The target is a flavin reductase like domain-containing protein from Lachnospiraceae.

Target sequence: MCSDPAMVSISVRPERFSHQLIAESGEFAINLTTEALVRKADEAGVRSGRDCNKWELLGLTEEKASKIKAPLVKESPVNLECRVTERIPLGTHDLFLAEVLAVDVDKSLMDEKGKFCLEKAKLVAYSHGEYYALGALLGTYGYSVRKKG

Starting minibinder: GHFVQLYALVVSYDEDDEDDNGQKKGYIDLIPVRIVSVPPVPVRIKDREKNKVEERRASLRRRLSLLLALQ

Structure prediction before any mutation:
């Protein structure tokens, strides 16, 4: 129980340049996409290949990570520092399973009591070629039957 | 397949490509991601304006449940 790591997975087409880099290094950083970042994120996904300096092109800033050699995107308020544990070929995509070594959270997402308020990040979801803003926090599991006070 | 996905800026690096200070140059891509499990993990709280970091070991389970629901 206490030895189980935090885990993520990413799905990567083998022909993408990032696939080679992740497979060889065994490390990557996940930087959550916000409404403020979504246009830059879309452009990052559209531009392929190694010949483009996306940091300059997109006006994004590298930030040193604590547990991995990959830099973080400074402008993202939530970063996950990851180490690959397994690569599973699935045909059109490979699945990389990874341990989360650290989570970096911008102080602006913490409230006065030190509570982490992910809803303040204004995260973005993707569906069928479209990007959607996530709405407000509506409740927690069980809130429909929980008695007040 | 999933119809609603969490896409993130995923940064990787080439083992052989470093700047003058020995830091790896990052390569940015947009990739679908999935949170699989969320046991306690080091959490670094960054004050980027003051360049300060507070670290604690915490479970983010409840806070990351939004990301799990997108999957």
């Amino acid at each position: 129980m206490c030895s189980d790591p935090a885990m993520v997975s990413i799905s990567v087409r083998p022909e993408r340049f990032s696939h080679q880099l992740i497979a060889e290094s065994g490390e990557f950083a996940i930087n959550l996409t916000t409404e403020a970042l979504v246009r830059k994120a879309d452009e990052a996904g559209v531009r392929s290949g190694r010949d483009c300096n996306k940091w300059e092109l997109l006006g994004l800033t590298e930030e040193k990570a604590s547990k991995i050699k990959a830099p973080l995107v400074k402008e993202s308020p939530v970063n996950l520092e990851c180490r690959v544990t397994e690569r599973i070929p699935l045909g059109t995509h490979d699945l990389f399973l990874a341990e989360v070594l650290a989570v970096d959270v911008d102080k602006s997402l913490m409230d006065e009591k030190g509570k982490f308020c992910l809803e303040k990040a204004k995260l973005v979801a993707y569906s069928h070629g479209e990007y959607y803003a996530l709405g407000a926090l509506l409740g927690t599991y069980g809130y429909s039957v929980r008695k007040k006070g | 397949g999933h119809f609603v996905q969490l896409y993130a800026l995923v940064v990787s690096y080439d083992e052989d490509d470093e700047d003058d200070n020995g830091q790896k140059k990052g390569y940015i891509d947009l990739i679908p991601v999935r949170i699989v499990s969320v046991p306690p993990v080091p959490v670094r709280i960054k004050d980027r304006e003051k360049n300060k970091v507070e670290e604690r070991r915490a479970s983010l389970r409840r806070r990351l449940s939004l990301l799990l629901a997108l999957q």

All structures and changes in binding here are computed predictions, not measurements.

## Trial 1

Q: True or false: relative to the starting binder, D29Y/V33R would favor binding.

A: False; predicted binding is far worse, so the start remains the running best. Binder Y29 reaches target G49 but gives up aspartate's salt bridge to target R16. Binder R33 loses valine's packing against target I10 and I30, a nonpolar patch probably ill suited to a charge. Either replacement could be responsible.

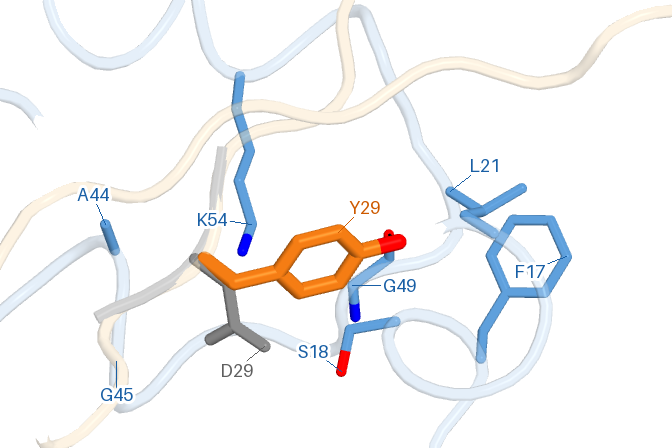
D29Y near target S18 and G49, with the old side chain gray, the new one orange and target residues blue. Each close-up shows one of several predicted models, with close polar atoms joined by dashes; the text follows the consensus of the predictions, so the two can differ.

## Trial 2

Q: L6Y/R63K would impair recognition of the target. True?

A: Not true; predicted recognition stays steady, and neither is kept. Binder Y6 rests against target L32 and V124, which leucine only grazed. Binder K63 still meets target F116 but loses arginine's hydrogen bond to its backbone. Gains and losses may cancel.

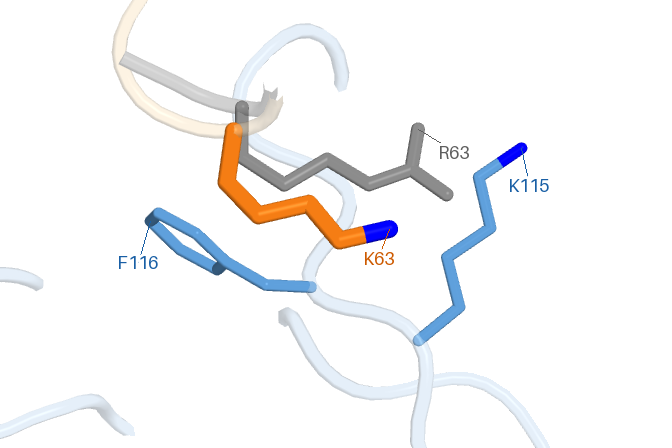
R63K beside target K115 and F116.

## Trial 3

Q: What happens to binding when the binder carries P39G/P40E?

A: Binding is predicted to improve, making this the running best. Binder G39 loses proline's packing against target P5 and A6, and position 40 has no lasting contact before or after. Removing two rigid prolines may let neighboring strands settle: binder V36 now meets target S9, and binder V41 meets target A102.

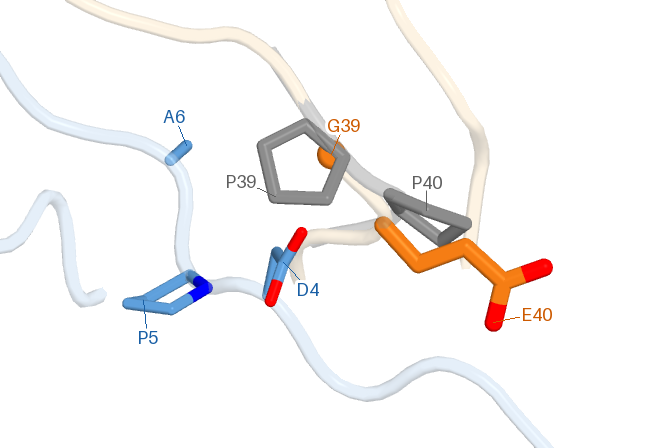
P39G/P40E with target D4, P5 and A6.

## Trial 4

Q: Explain briefly how V11P/L30M changes binding.

A: It sharply erodes predicted binding and is discarded. Proline has no backbone NH, and binder P11 loses the strand's hydrogen bonding to target A29, along with packing against target W55. Binder M30 keeps target A41 but loses G45. Broken strand pairing is the likelier cause, though neither replacement is tested alone.

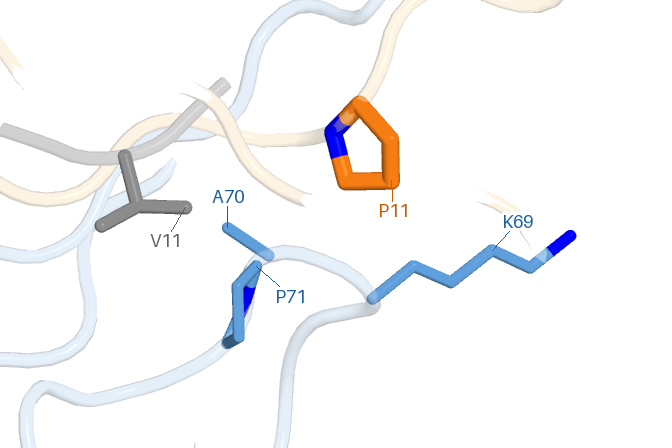
V11P near target A70 and P71, with the old binder laid onto the new pose.

## Trial 5

Q: Is Y7F/K46L something I'd regret ordering, binding-wise?

A: Not really; predicted binding is unchanged, and the running best stands. Binder F7 lies against target Y126 as tyrosine did. Binder L46 forfeits salt bridges to target E63 and D104 but retains backbone bonds to target V105 and K107, which may matter more.

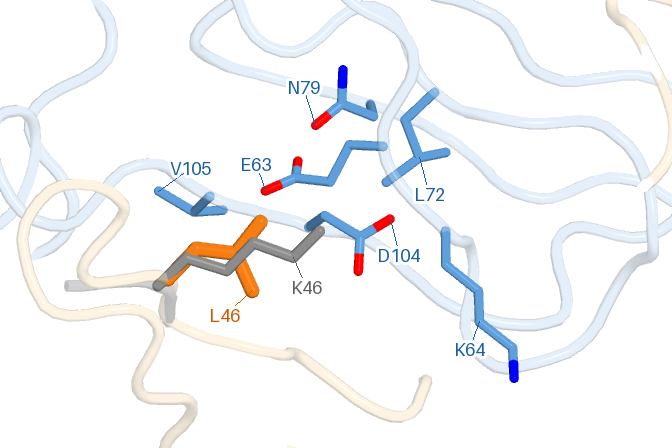
K46L near target E63, D104 and V105.

## Trial 6

Q: True or false: relative to the running best, S12Y/S37M would favor binding.

A: False; modelled binding is unaffected, and the pair is dropped. Binder Y12 extends to target F17 and S18, while binder D29 loses its hold on that serine, perhaps an even trade. Binder M37 exchanges a hydrogen bond to target P5 for packing against target M7.

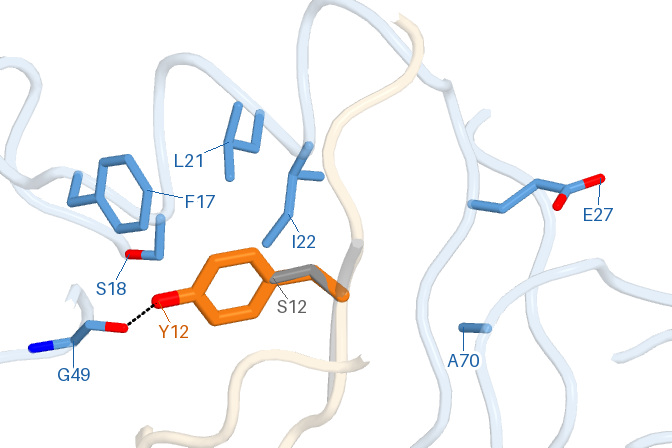
S12Y among target F17, S18, L21 and I22.

## Trial 7

Q: H2N/Q23T would impair recognition of the target. True?

A: Not true; predicted recognition holds steady, and neither is adopted. Binder N2 loses histidine's hydrogen bond and packing with target H128, and binder T23 loses a glancing contact with target K64. Both loop positions appear to contribute little.

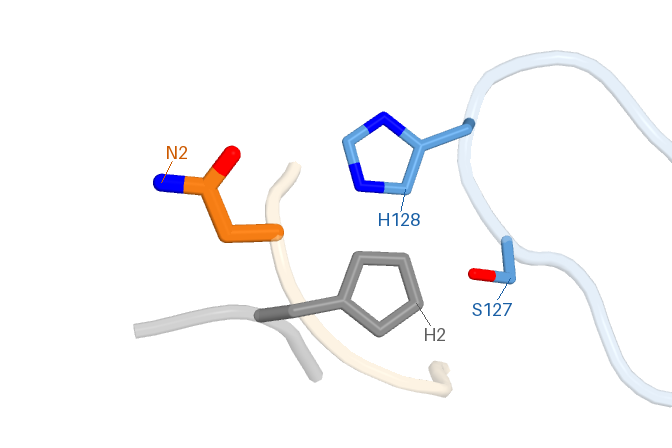
H2N beside target S127 and H128.

## Trial 8

Q: What happens to binding when the binder carries G26E/P32I?

A: Binding is expected to deteriorate, so the running best stays. The backbone of binder G26 hydrogen-bonds to target W55 and E62. Glutamate packs against target W55 and P71 but loses those bonds and puts a like charge near E62. Binder I32 loses proline's backbone bond to target S11. Either change could explain the decline.

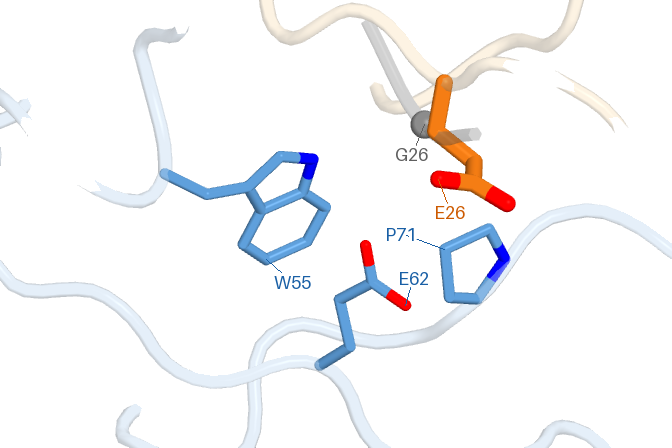
G26E near target W55, E62 and P71.

## Trial 9

Q: How does K24Q/R44N change binding?

A: It leaves predicted binding as is and is not kept. Binder Q24 still leans on target K69. Binder N44 swaps a salt bridge with target D104 for a hydrogen bond and preserves backbone pairing with target V103 and V105, which apparently suffices.

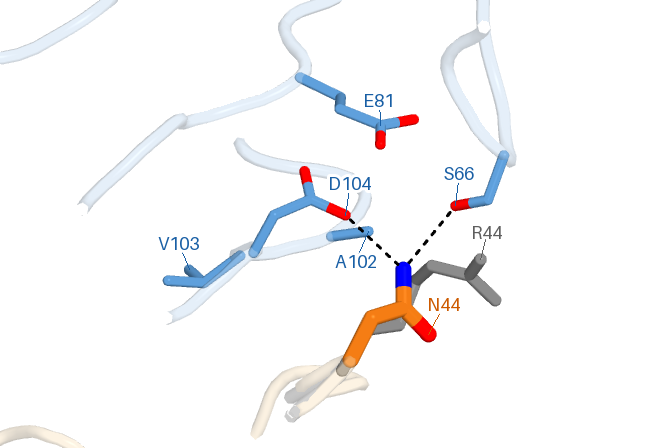
R44N near target S66, V103 and D104.

## Trial 10

Q: Would I regret ordering L30F/V36L, binding-wise?

A: Not really; computed binding is about the same, and neither carries forward. Binder F30 keeps target A41 and trades G45 for T33 and Y131, suggesting room for a ring. Binder L36 reproduces valine's contacts along target M7, V8 and S9.

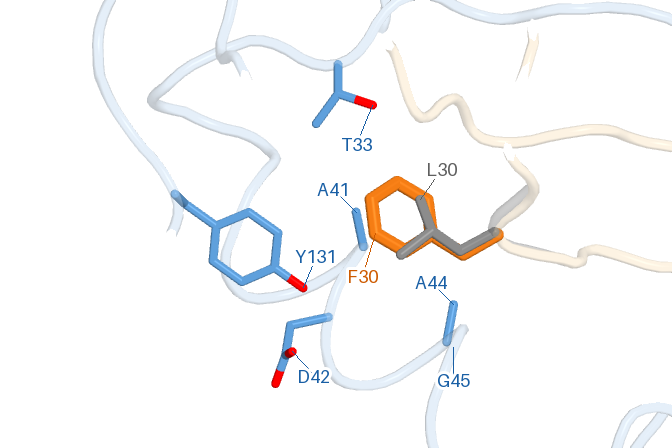
L30F among target T33, A41, G45 and Y131.

## Trial 11

Q: True or false: V33I/L66F would favor binding over the running best.

A: False; predicted binding is unaffected, and the pair is set aside. Binder I33 still sits against target I10 and I30, and binder F66 against target L118 and L134. Both nonpolar patches seem to accept larger hydrophobic residues without rewarding them.

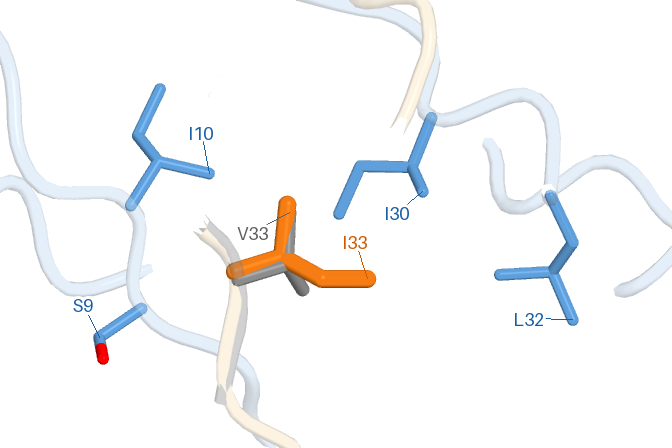
V33I beside target I10 and I30.

## Trial 12

Q: L9I/V38M would impair recognition of the target. True?

A: Not true; modelled recognition stays steady, and the running best remains. Binder I9 preserves the hydrogen bonds to target N31 and packing with A41, adding target L37. Binder M38 makes no lasting contact where valine only brushed target A6, so probably little is at stake there.

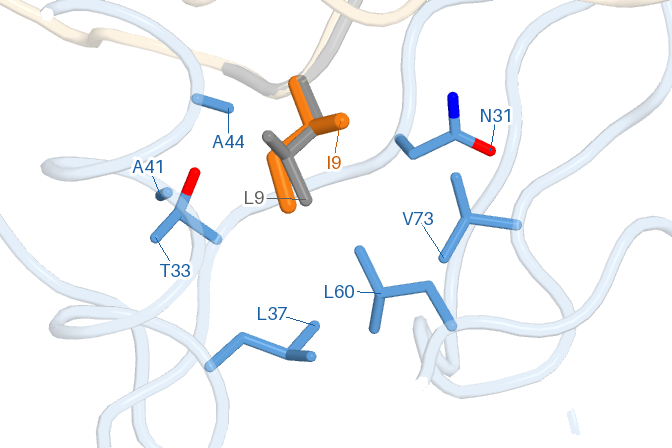
L9I near target N31, L37 and A41.

## Trial 13

Q: What happens to binding when the binder carries Y7L/E15D?

A: Binding is predicted to stay level, and neither is retained. Binder L7 keeps the backbone bond to target T33 and packing against target Y126, so an aromatic ring seems unnecessary. The shorter binder D15 loses contact with target S25 at no evident cost.

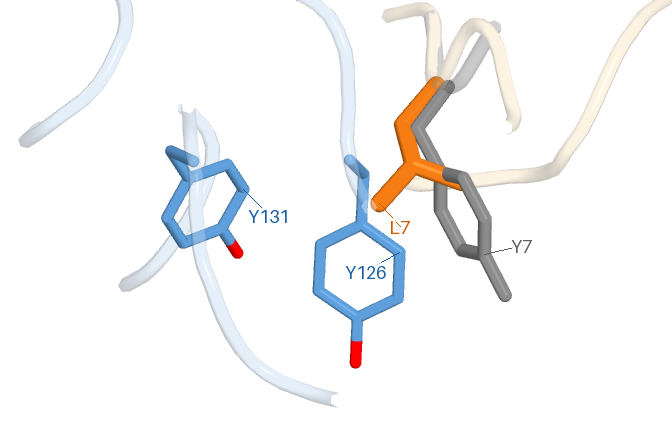
Y7L beside target Y126 and Y131.

## Trial 14

Q: Explain briefly how Q23N/P42L changes binding.

A: It boosts predicted binding and becomes the running best. Binder L42 keeps proline's backbone pairing with target V103 and adds nonpolar packing against target A102. Binder N23, like glutamine, only skims target K64. The contacts point to L42, although the pair does not isolate it.

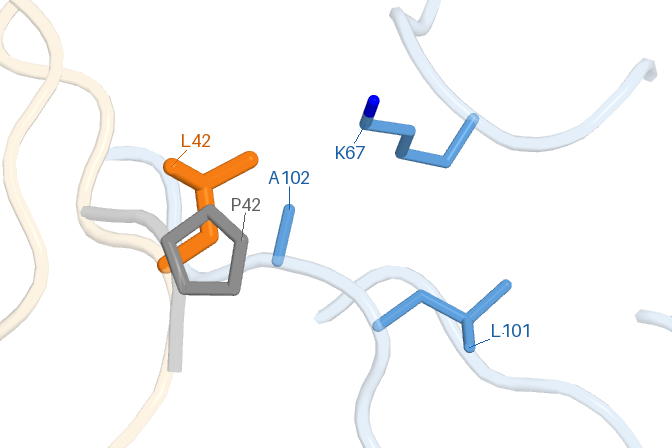
P42L near target K67, L101 and A102.

## Trial 15

Q: Is R63V something I'd regret ordering, binding-wise?

A: No, it improves predicted binding and joins the running best. In the binder's helix, V63 keeps contact with target F116, giving up a hydrogen bond but removing a positive charge near target K115. Lysine also avoided that close approach, without a gain when paired with L6Y, so valine's compact, nonpolar shape may matter too.

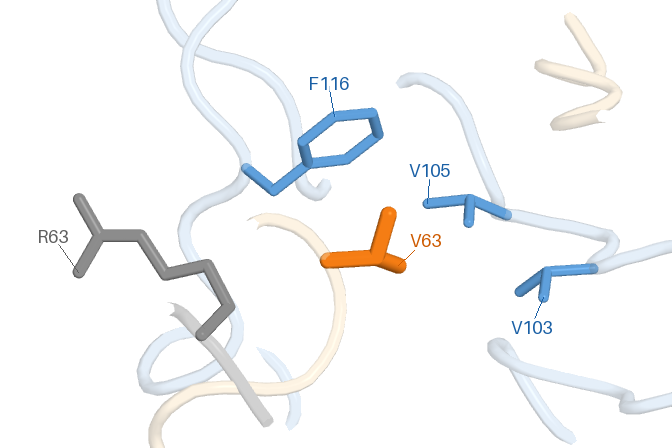
R63V near target V103, V105 and F116, with the old binder laid onto the new pose.

## Trial 16

Q: True or false: relative to the running best, S12T would favor binding.

A: False; computed binding is unaffected, so serine stays. Binder T12 keeps target L21 and I22 and adds hydrogen bonds to target S25 and E27. Losing the salt bridge between binder K25 and target E62 may offset them.

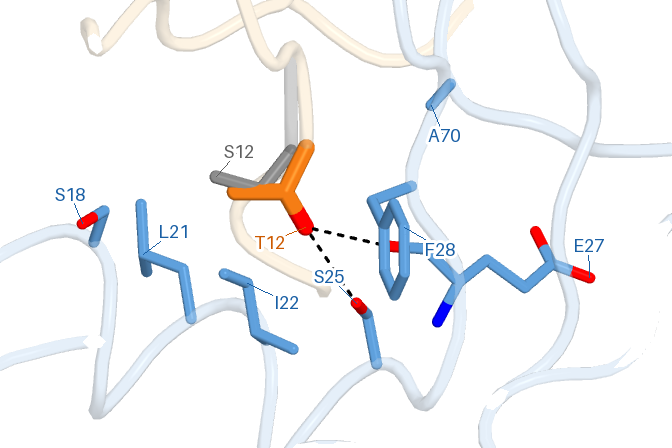
S12T among target L21, I22, S25 and E27.

## Trial 17

Q: D14E/D29E would impair recognition of the target. True?

A: Not true; predicted recognition stays steady, and both aspartates remain. Binder E14 adds target F17 to its contact with L21. Binder E29 preserves the salt bridge to target R16 and hydrogen bond to S18, suggesting that either acid fits.

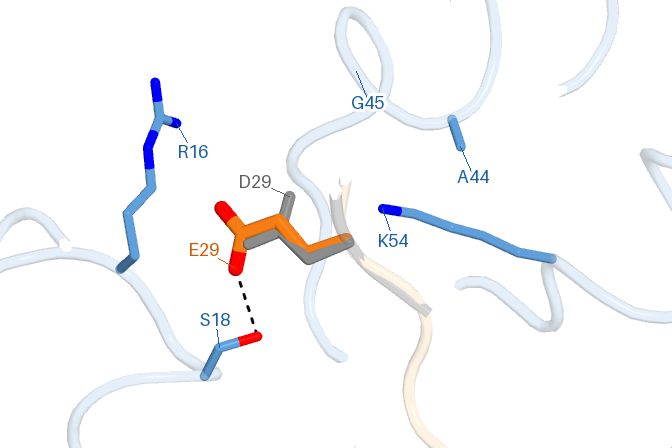
D29E beside target R16 and S18.

## Trial 18

Q: What happens to binding when the binder carries D14E alone?

A: Binding is expected to stay level, and the replacement is not kept. Binder E14 reaches target F17 and forms a salt bridge with target R50. Lost packing elsewhere, including binder A58 against target F116, may balance this.

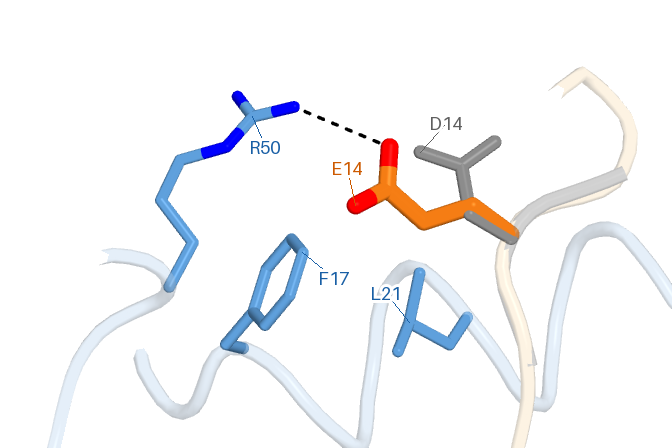
D14E near target F17, L21 and R50.

## The overall best

The best design carries Q23N/P39G/P40E/P42L/R63V. It is predicted to bind far better than the start, with a confidently modelled interface.

Final sequence: GHFVQLYALVVSYDEDDEDDNGNKKGYIDLIPVRIVSVGEVLVRIKDREKNKVEERRASLRRVLSLLLALQ

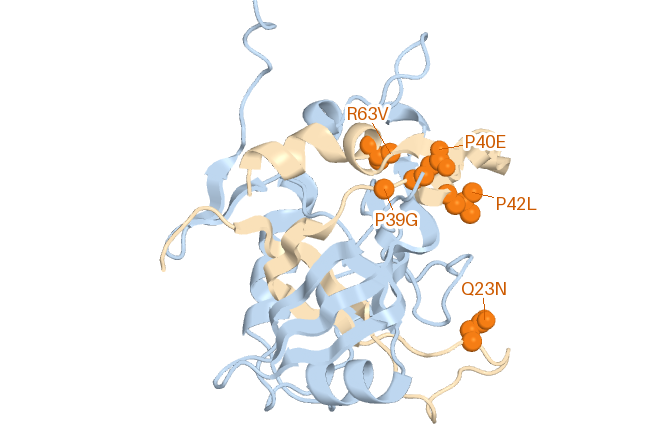
The final complex, with the target pale blue, the binder pale orange and side chains that differ from the start as orange spheres.

## What this target wants

The predictions favor a binder whose strands pair with the target's backbone, notably through binder positions 9, 11, 32, 34, 36, 42, 44 and 46. Nonpolar side chains suit binder 11 against target W55 and P71, binder 33 against target I10 and I30, and binder 42 against target A102. They also favor an acid at binder 29 facing target R16, and replacing the prolines at binder 39 and 40 together. Valine at binder 63, against target F116, is the only gain isolated by a single replacement.

The changes to avoid, each inferred from a paired trial, are proline at binder 11, glutamate in place of binder G26, tyrosine at 29, isoleucine in place of binder P32, and arginine at 33. Extra side-chain contacts alone often leave predicted binding level.